# Designing a minibinder against a YdhG-like domain-containing protein

The target was a YdhG-like domain-containing protein.

Target sequence: MEEVDEMTENKTQETSANVSKFVEEIEDEQKRQDAHRLIQLFSEETGHEPKMWGTAIIGFGHYHYKYASGHEGDAPPVGFSPRKAQISIYLSQPDDEKRAEKLSRIGKHKMGKGCLYIKKVADIDLTVLKELVQDSVNYIKETYPDKK

Starting binder sequence: SKAELEEALLKLADRITEIYKRIAAENEANEDEDEEYPFDYMAAILIKQRLHEAVDRALAALRQ

This is the structural model for those sequences.
């Protein structure tokens, strides 16, 4: 049964799906407004337009990673996913003391195994989020410069 | 030996990708929309990258 692996690979890739349509279909008004606000912040800080990655993730930018083992793939440096119960925020830099200090100032959040969770944008300091987005963009530029 | 250690690191890299692809796919198949802290495909990608970066550092050190 290999169907799940193929769908997993496709869901992590940039798609042609319309971000505006995805956001318009969010039933909760607060979540929809939060999505618009995050799109503005991420677009401004990265210089990239929003793109759908899979069915529910809005990403900003693109890099190709390849390891010495030959494993490779594509990902956005930053992104978010407005889910029913919360908003997932994806930041590609590794965890370190400077990131942990910034997260201690960002407001109400939970740390997950690969992302940050917030209930609503009003719970967090957007200036701190801007700094974290910039950190991820800079990390990716330093780690994965241009196409390889 | 150095060659045996290198082979083990490459097998570990294969296992990392296999395990995290399976975990992400299983979590998505069983996704609960009310779950507050889902472990989705993008979260799995970011964790995989941290692990693969560690393997790459070990390979680089071994090959010096």
């Amino acid at each position: 049964m290999e169907e799940v692996d193929e769908m997993t690979e496709n869901k992590t890739q940039e798609t042609s799906a319309n971000v505006s349509k995805f956001v318009e279909e969010i039933e909760d008004e607060q979540k929809r407004q939060d999505a618009h606000r995050l799109i503005q912040l991420f677009s401004e800080e990265t210089g990239h337009e929003p793109k759908m990655w899979g069915t529910a993730i809005i990403g900003f930018g693109h890099y190709h990673y390849k390891y010495a083992s030959g494993h490779e793939g594509d990902a956005p440096p930053v992104g978010f996913s407005p889910r029913k119960a919360q908003i997932s925020i994806y930041l590609s830099q590794p965890d370190d003391e400077k990131r942990a200090e910034k997260l201690s100032r960002i407001g109400k959040h939970k740390m997950g195994k690969g992302c940050l969770y917030i209930k609503k944008v009003a719970d967090i300091d957007l200036t701190v989020l801007k700094e974290l987005v910039q950190d991820s963009v800079n990390y990716i530029k330093e780690t994965y410069p241009d196409k390889k | 030996s150095k060659a045996e250690l290198e082979e083990a690191l490459l097998k570990l890299a294969d296992r990392i990708t296999e395990i995290y692809k399976r975990i992400a796919a299983e979590n998505e198949a069983n996704e609960d929309e009310d779950e507050e802290y889902p472990f989705d495909y993008m979260a799995a990608i970011l964790i995989k990258q941290r692990l693969h970066e560690a393997v790459d550092r070990a390979l680089a050190a071994l090959r010096q």

All complexes described here were computed, and every binding outcome was predicted from them rather than measured.

## Step 1: Positions 31, 35, 37 and 52

The binder received proline in place of Glu31, serine in place of Glu35 and aspartate in place of Tyr37 in its loop, plus asparagine in place of His52 in helix 2. Predicted affinity hardly moved, so the starting design was retained. Pro31 gave up a salt bridge to target Arg83, while Asp37 formed one with target Lys113. Asn52 traded packing against target His71 for a hydrogen bond to target Ser69. Gains and losses may have cancelled.

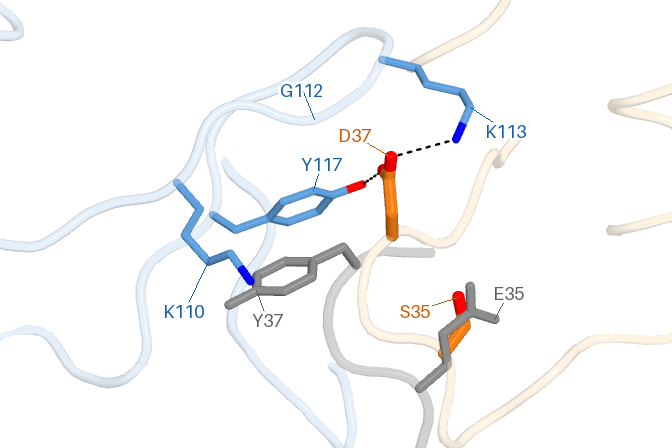
Binder Asp37 and Ser35 (orange) in place of Tyr37 and Glu35 (gray), with target Lys110, Lys113 and Tyr117 (blue). Here and below, any dashes link polar atoms that lie close in one sampled model; the discussion ignores those that don't recur across predictions.

## Step 2: Position 43

Tyrosine in place of Ala43, in helix 2, was predicted to be harmful and was dropped. Alanine had rested against target Gly114. The ring reached across target residues 112 to 115, but binder Phe39 and Tyr41 lost their target contacts, suggesting that bulk here displaced its neighbours.

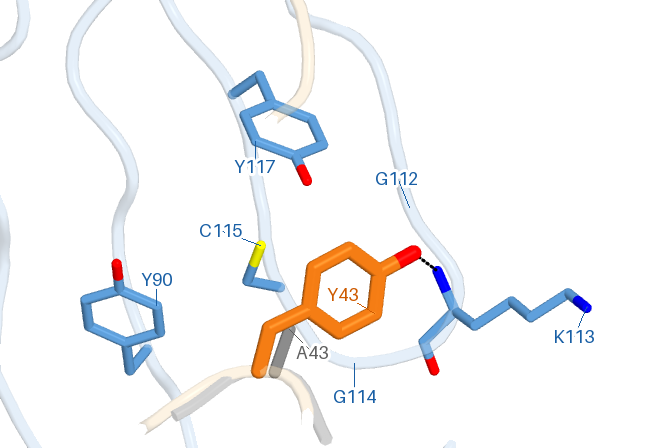
Tyrosine in place of binder Ala43, with target Gly112, Lys113, Gly114 and Cys115.

## Step 3: Positions 35, 39, 52 and 56

With arginine in place of Glu35, glutamate in place of Phe39, asparagine in place of His52 and leucine in place of Asp56, the binder ranked worse and was set aside. Glu39 only grazed target Lys113, where phenylalanine had packed. Leu56, lacking a polar side chain, lost the hydrogen bond to the backbone of target Ala68. The binder also shifted on the target, and either loss could have contributed.

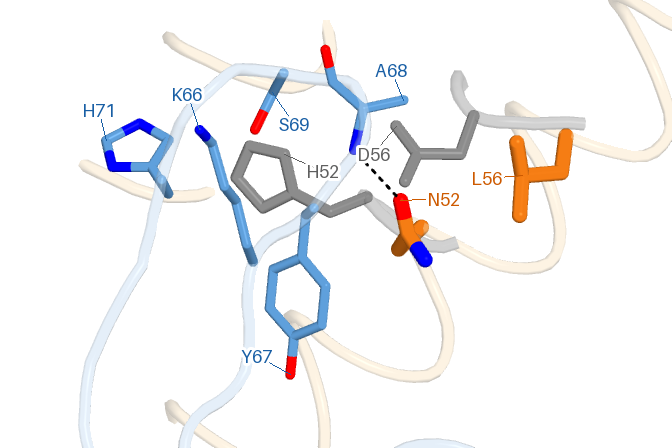
Asparagine and leucine in place of binder His52 and Asp56, with target Tyr67, Ala68 and His71.

## Step 4: Position 52

On its own, asparagine in place of His52 was predicted to be harmless, though it was not kept. It still lay against target Tyr67 but no longer reached target His71. The decline in step 3 therefore probably involved the other mutations.

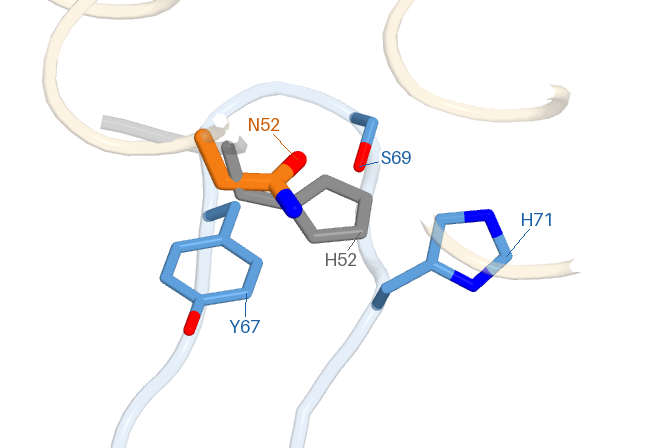
Asparagine in place of binder His52, with target Tyr67, Ser69 and His71.

## Step 5: Position 49

With histidine in place of Gln49, in helix 2, predicted affinity rose, making this the best design so far. Glutamine had sat among target Tyr63, Tyr65 and Tyr67, hydrogen bonding to Tyr63. Histidine kept that bond and added one to Tyr67, while binder Lys48 gained one to target Tyr65. A compact ring able to both donate and accept hydrogen bonds plausibly suited this cluster of tyrosines.

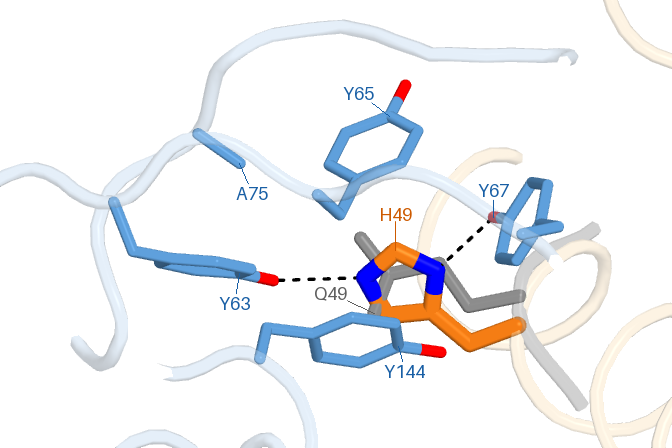
Histidine in place of binder Gln49, with target Tyr63, Tyr65 and Tyr67.

## Step 6: Position 41

Phenylalanine in place of Tyr41, at the start of helix 2, ranked level with the best design so far and was not adopted. The ring stayed against target Thr12 and Ile57 and exchanged target Lys11 for Trp53. The hydroxyl appeared dispensable.

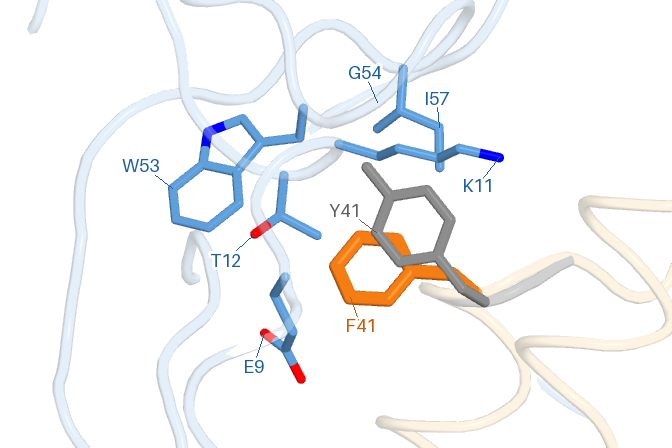
Phenylalanine in place of binder Tyr41, with target Lys11, Thr12, Trp53 and Ile57.

## Step 7: Positions 14, 36, 37 and 42

This step combined phenylalanine in place of Asp14, glutamine in place of both Glu36 and Tyr37, and histidine in place of Met42. Predicted affinity fell sharply, and the set was rejected. In helix 1, Phe14 lost the hydrogen bond to target His71. The binder loop lost its salt bridge to target Lys119 and its packing against target Lys110 and Tyr117. His42 brought a polar ring to a largely hydrophobic patch and no longer touched target Pro76. The whole binder moved, and no single mutation could be blamed.

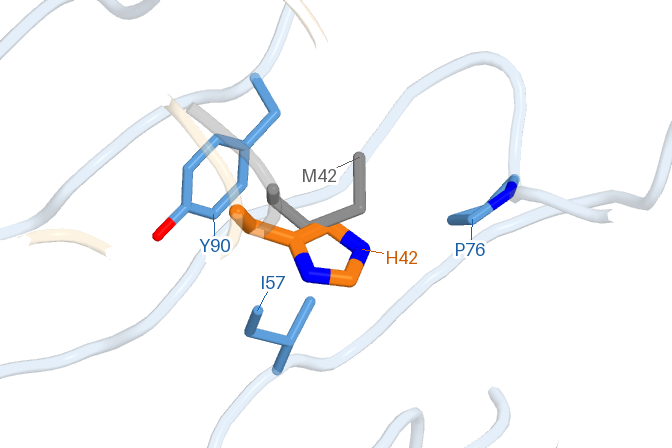
Histidine in place of binder Met42, with target Ile57, Pro76 and Tyr90.

## Step 8: Positions 37 and 45

Proline in place of Tyr37 and leucine in place of Ile45 left predicted affinity about the same, and the pair was not kept. Position 37 moved from target Lys110 and Tyr117 to Gln86, and position 45 from target Ala75 to Tyr65. Binder Glu31 and Glu36 lost their salt bridges, which suggested that these were either minor or compensated.

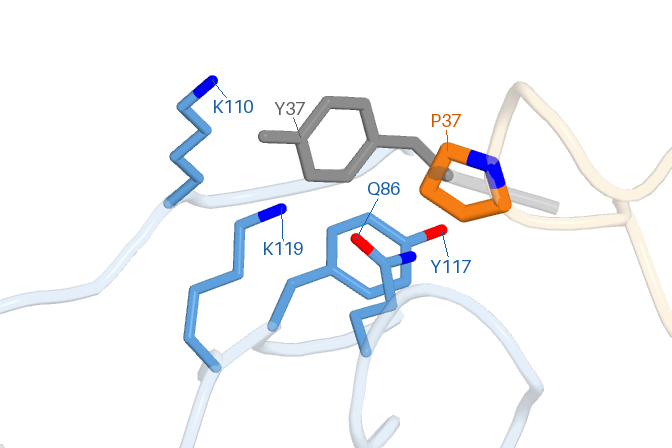
Proline in place of binder Tyr37, with target Gln86, Lys110 and Tyr117.

## Step 9: Positions 14 and 49

A variant with threonine in place of Asp14 and leucine in place of His49 was expected to be a weaker binder and was discarded. Thr14 lost hold of target His71. Leu49 still fitted among the target's tyrosines but could not hydrogen bond to Tyr63 or Tyr67. This was consistent with that site needing polar contacts, although the mutation at 14 may have shared the cost.

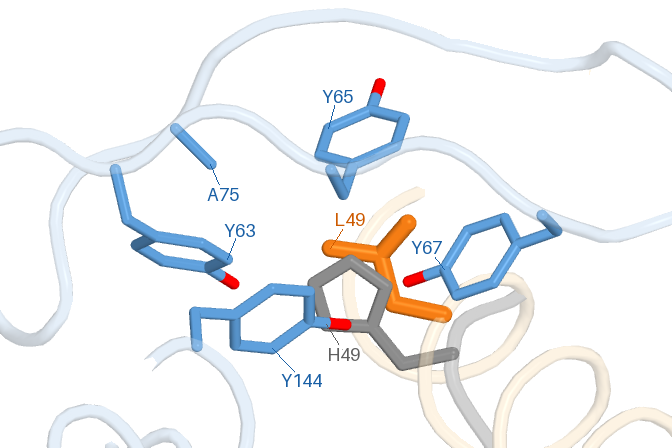
Leucine in place of binder His49, with target Tyr63, Tyr65 and Tyr67.

## Step 10: Positions 45 and 52

With leucine in place of Ile45 and methionine in place of His52, the binder ranked better and became the best design so far. Leu45 again met target Tyr65 instead of Ala75, Met52 kept histidine's contacts with target Tyr67 and His71, and binder Lys48 gained packing against target Tyr67. Helix 2 may have fitted these aromatic rings more snugly, but neither mutation was tested alone.

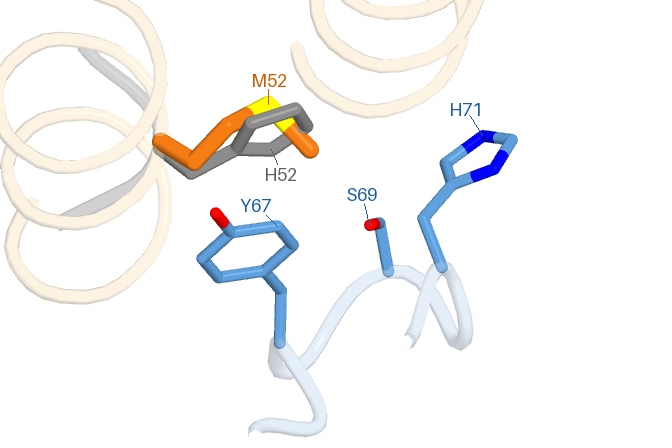
Methionine in place of binder His52, with target Tyr67, Ser69 and His71.

## Step 11: Positions 40, 42, 49 and 56

Tyrosine in place of each of Asp40, Met42 and His49, with phenylalanine in place of Asp56, was predicted to be very harmful, and the set was dropped. The variant could not be placed reliably on the target, so its contacts were unknown. The mutations removed the side chains that had bonded to target Arg83, Tyr90 and Ala68, and the large rings may also have crowded the interface.

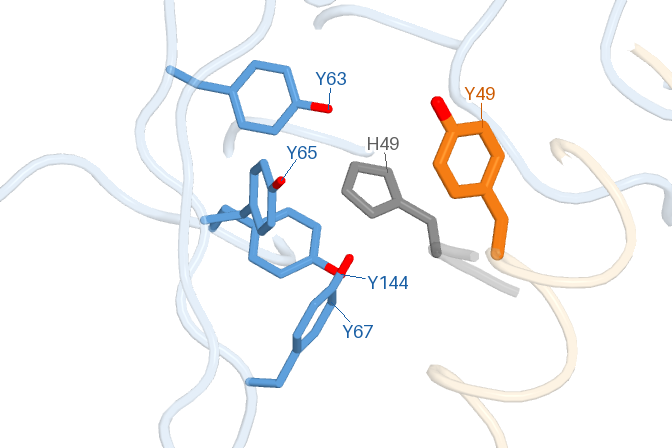
Tyrosine in place of binder His49, overlaid on the earlier design's pose, with target Tyr63, Tyr65 and Tyr67.

## Step 12: Positions 35, 40, 42 and 56

A design with threonine in place of Glu35, tyrosine in place of Asp40 and leucine in place of both Met42 and Asp56 ranked far worse and was rejected. Again, no trustworthy complex emerged, even with His49 intact. Glu35 had only brushed the target, so suspicion fell on binder positions 40, 42 and 56, all shared with step 11.

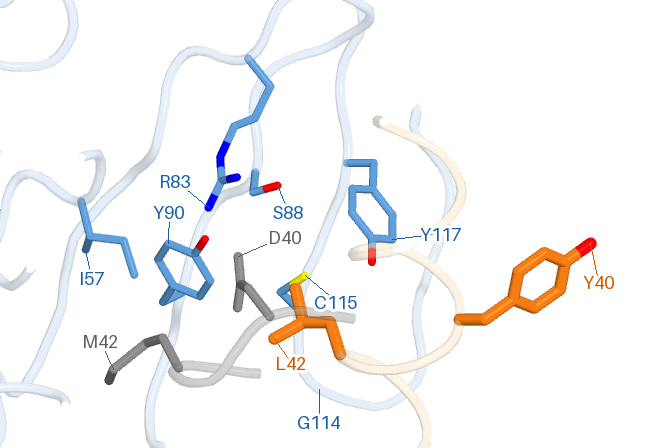
Tyrosine and leucine in place of binder Asp40 and Met42, overlaid on the earlier design's pose, with target Ile57, Arg83 and Tyr90.

## Step 13: Positions 21, 28, 40 and 53

The mutations were arginine in place of Lys21, glutamine in place of Glu28, phenylalanine in place of Asp40 and tyrosine in place of Glu53. Predicted affinity was lower, and none was kept. Phe40 leaned on target Lys113, giving up aspartate's salt bridge to target Arg83 and hydrogen bond to target Tyr90. Gln28 lost a salt bridge to target Lys11, and Tyr53 bonded to target Tyr144 but no longer to Tyr139. Removing these acidic groups was a likely cause.

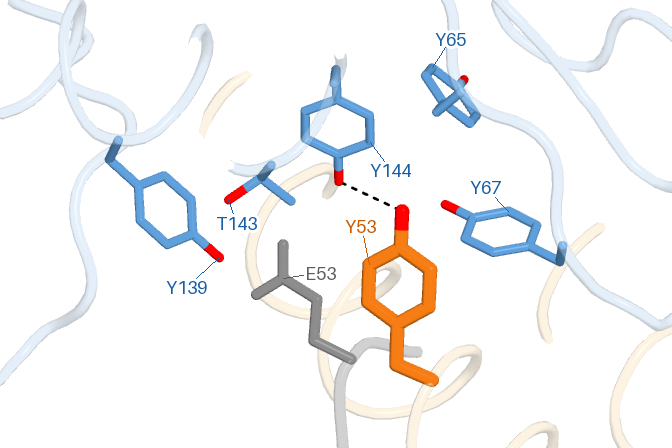
Tyrosine in place of binder Glu53, with target Tyr67, Tyr139 and Tyr144.

## Step 14: Positions 17, 33, 53 and 62

Histidine in place of Thr17, aspartate in place of Glu33, glutamine in place of Glu53 and valine in place of Leu62 were together predicted to be harmless, leaving the best design so far unchanged. Gln53 held target Tyr144 but lost Tyr139, perhaps offset by a new backbone hydrogen bond between binder Asp33 and target Lys84. His17 touched target His71 as threonine had, and position 62 stayed outside the interface.

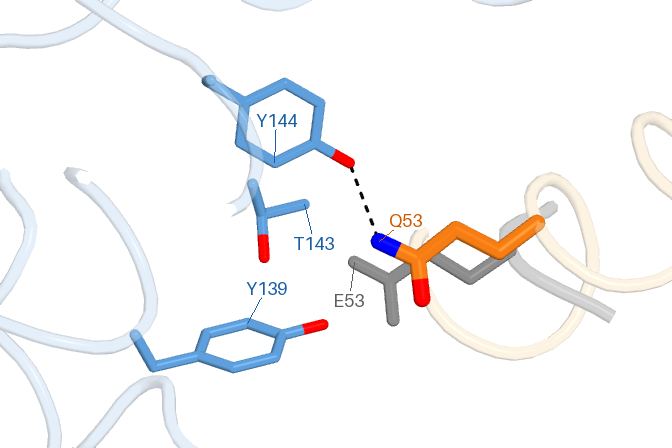
Glutamine in place of binder Glu53, with target Tyr139, Thr143 and Tyr144.

## Step 15: Positions 20 and 33

Phenylalanine in place of Tyr20 and aspartate in place of Glu33 made little difference to predicted affinity and were not adopted. Neither ring at position 20 made lasting contact with the target. Asp33 settled against target Lys84, while binder Tyr41 lost a hydrogen bond to the backbone of target Trp53.

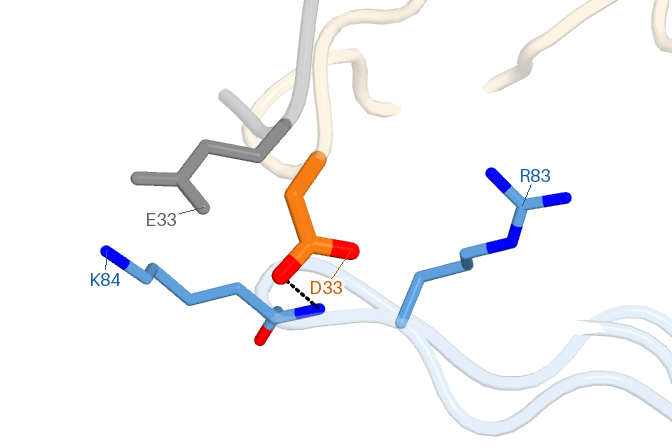
Aspartate in place of binder Glu33, with target Arg83 and Lys84.

## Step 16: Positions 17, 33, 37 and 41

This step combined glutamine in place of Thr17, aspartate in place of Glu33, glutamate in place of Tyr37 and phenylalanine in place of Tyr41. The result was expected to be a stronger binder and became the best design so far. Asp33 packed against target Lys84 and bonded to it backbone to backbone, while Phe41 lay on target Trp53, Gly54 and Ile57. Gln17 stayed on target His71, Glu37 kept target Tyr117 but not Lys110, and binder Pro38 gained contact with target Gln86. Asp33 and Phe41 had brought no gain in earlier designs, so the benefit may have depended on the combination.

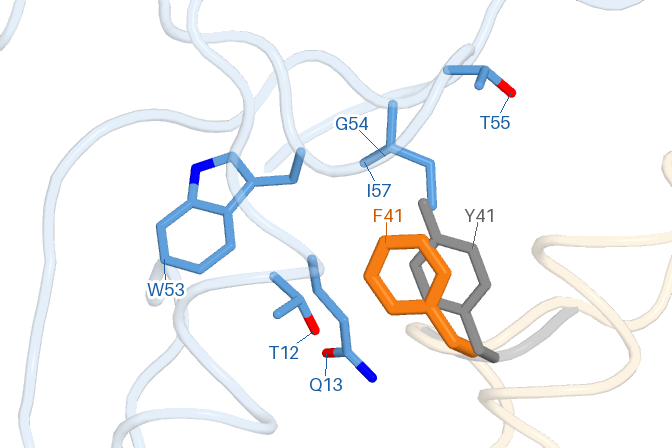
Phenylalanine in place of binder Tyr41, with target Trp53, Gly54 and Ile57.

## Step 17: Positions 37, 39, 42 and 53

With glutamine in place of Glu37, glycine in place of Phe39 and leucine in place of both Met42 and Glu53, predicted affinity fell, and the variant was discarded. Gly39 had no side chain to lay against target Lys113, and Leu53 could not hydrogen bond to target Tyr139 or Tyr144. The binder loop also lost its hold on target Lys84 through Asp33 and on target Lys119 through Glu36. Leu42 kept methionine's partners, making those losses the likelier explanation.

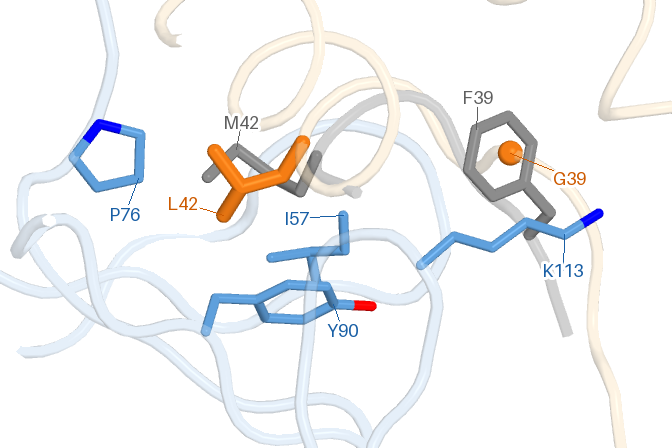
Leucine and glycine in place of binder Met42 and Phe39, with target Ile57, Pro76, Tyr90 and Lys113.

## Step 18: Position 37

Tyrosine in place of Glu37, a return to the starting residue, ranked about the same and was not kept. The ring regained target Lys110, but binder Glu31 lost its salt bridge to target Arg83 and binder Pro38 left target Gln86. Glu37 was thus probably not essential to the gain in step 16.

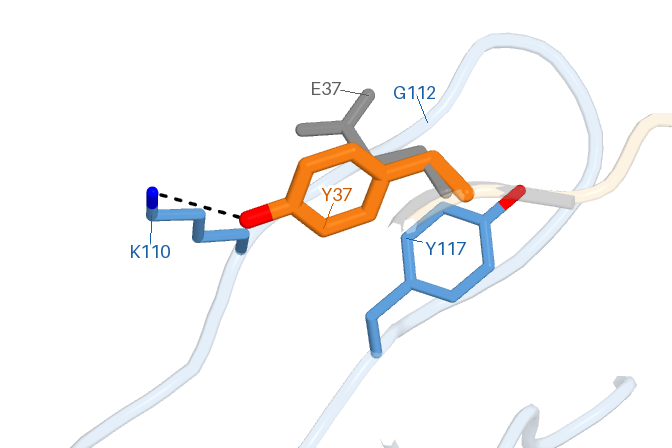
Tyrosine in place of binder Glu37, with target Lys110, Gly112 and Tyr117.

## The final design and what the predictions favored

The design from step 16 was the best overall and ranked far better than the start. It carried His49 from step 5, Leu45 and Met52 from step 10, and Gln17, Asp33, Glu37 and Phe41 from step 16, and its interface was modelled with confidence.

Final binder sequence: SKAELEEALLKLADRIQEIYKRIAAENEANEDDDEEEPFDFMAALLIKHRLMEAVDRALAALRQ

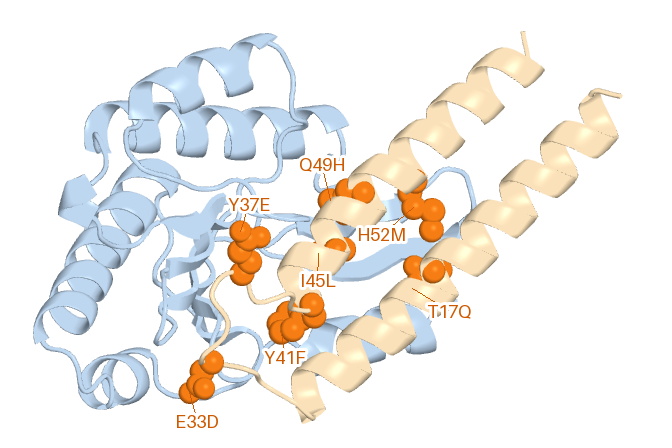
The final complex, with the target in pale blue, the binder in pale orange and the side chains changed from the start as orange spheres.

The predictions favored a helix 2 that met the target's tyrosines with both packing and hydrogen bonds. The clearest case was binder His49, bonded to target Tyr63 and Tyr67, which was the only mutation predicted to help by itself. Around it they favored hydrophobic Leu45 and Met52 as a pair, and a hydrogen-bonding glutamate or glutamine at 53, facing target Tyr144.

Where the binder's loop joined helix 2, the preferred pattern was Phe39 against target Lys113, acidic Asp40 at target Arg83 and Tyr90, an aromatic ring at 41, Met42 on target Ile57, Pro76 and Tyr90, and a small residue at 43. Elsewhere, binder Asp14 and Asp56 supplied hydrogen bonds to target His71 and Ala68, respectively. Every variant that replaced binder Asp14, Phe39, Asp40, Met42 or Asp56 ranked worse, though always alongside other mutations, so their individual importance remained an inference. Binder position 37 tolerated very different side chains.

The predictions argued against a bulky ring at binder position 43 and, less directly, against aromatic residues at 40 and purely hydrophobic side chains in place of the hydrogen-bonding ones at 14, 49, 53 and 56.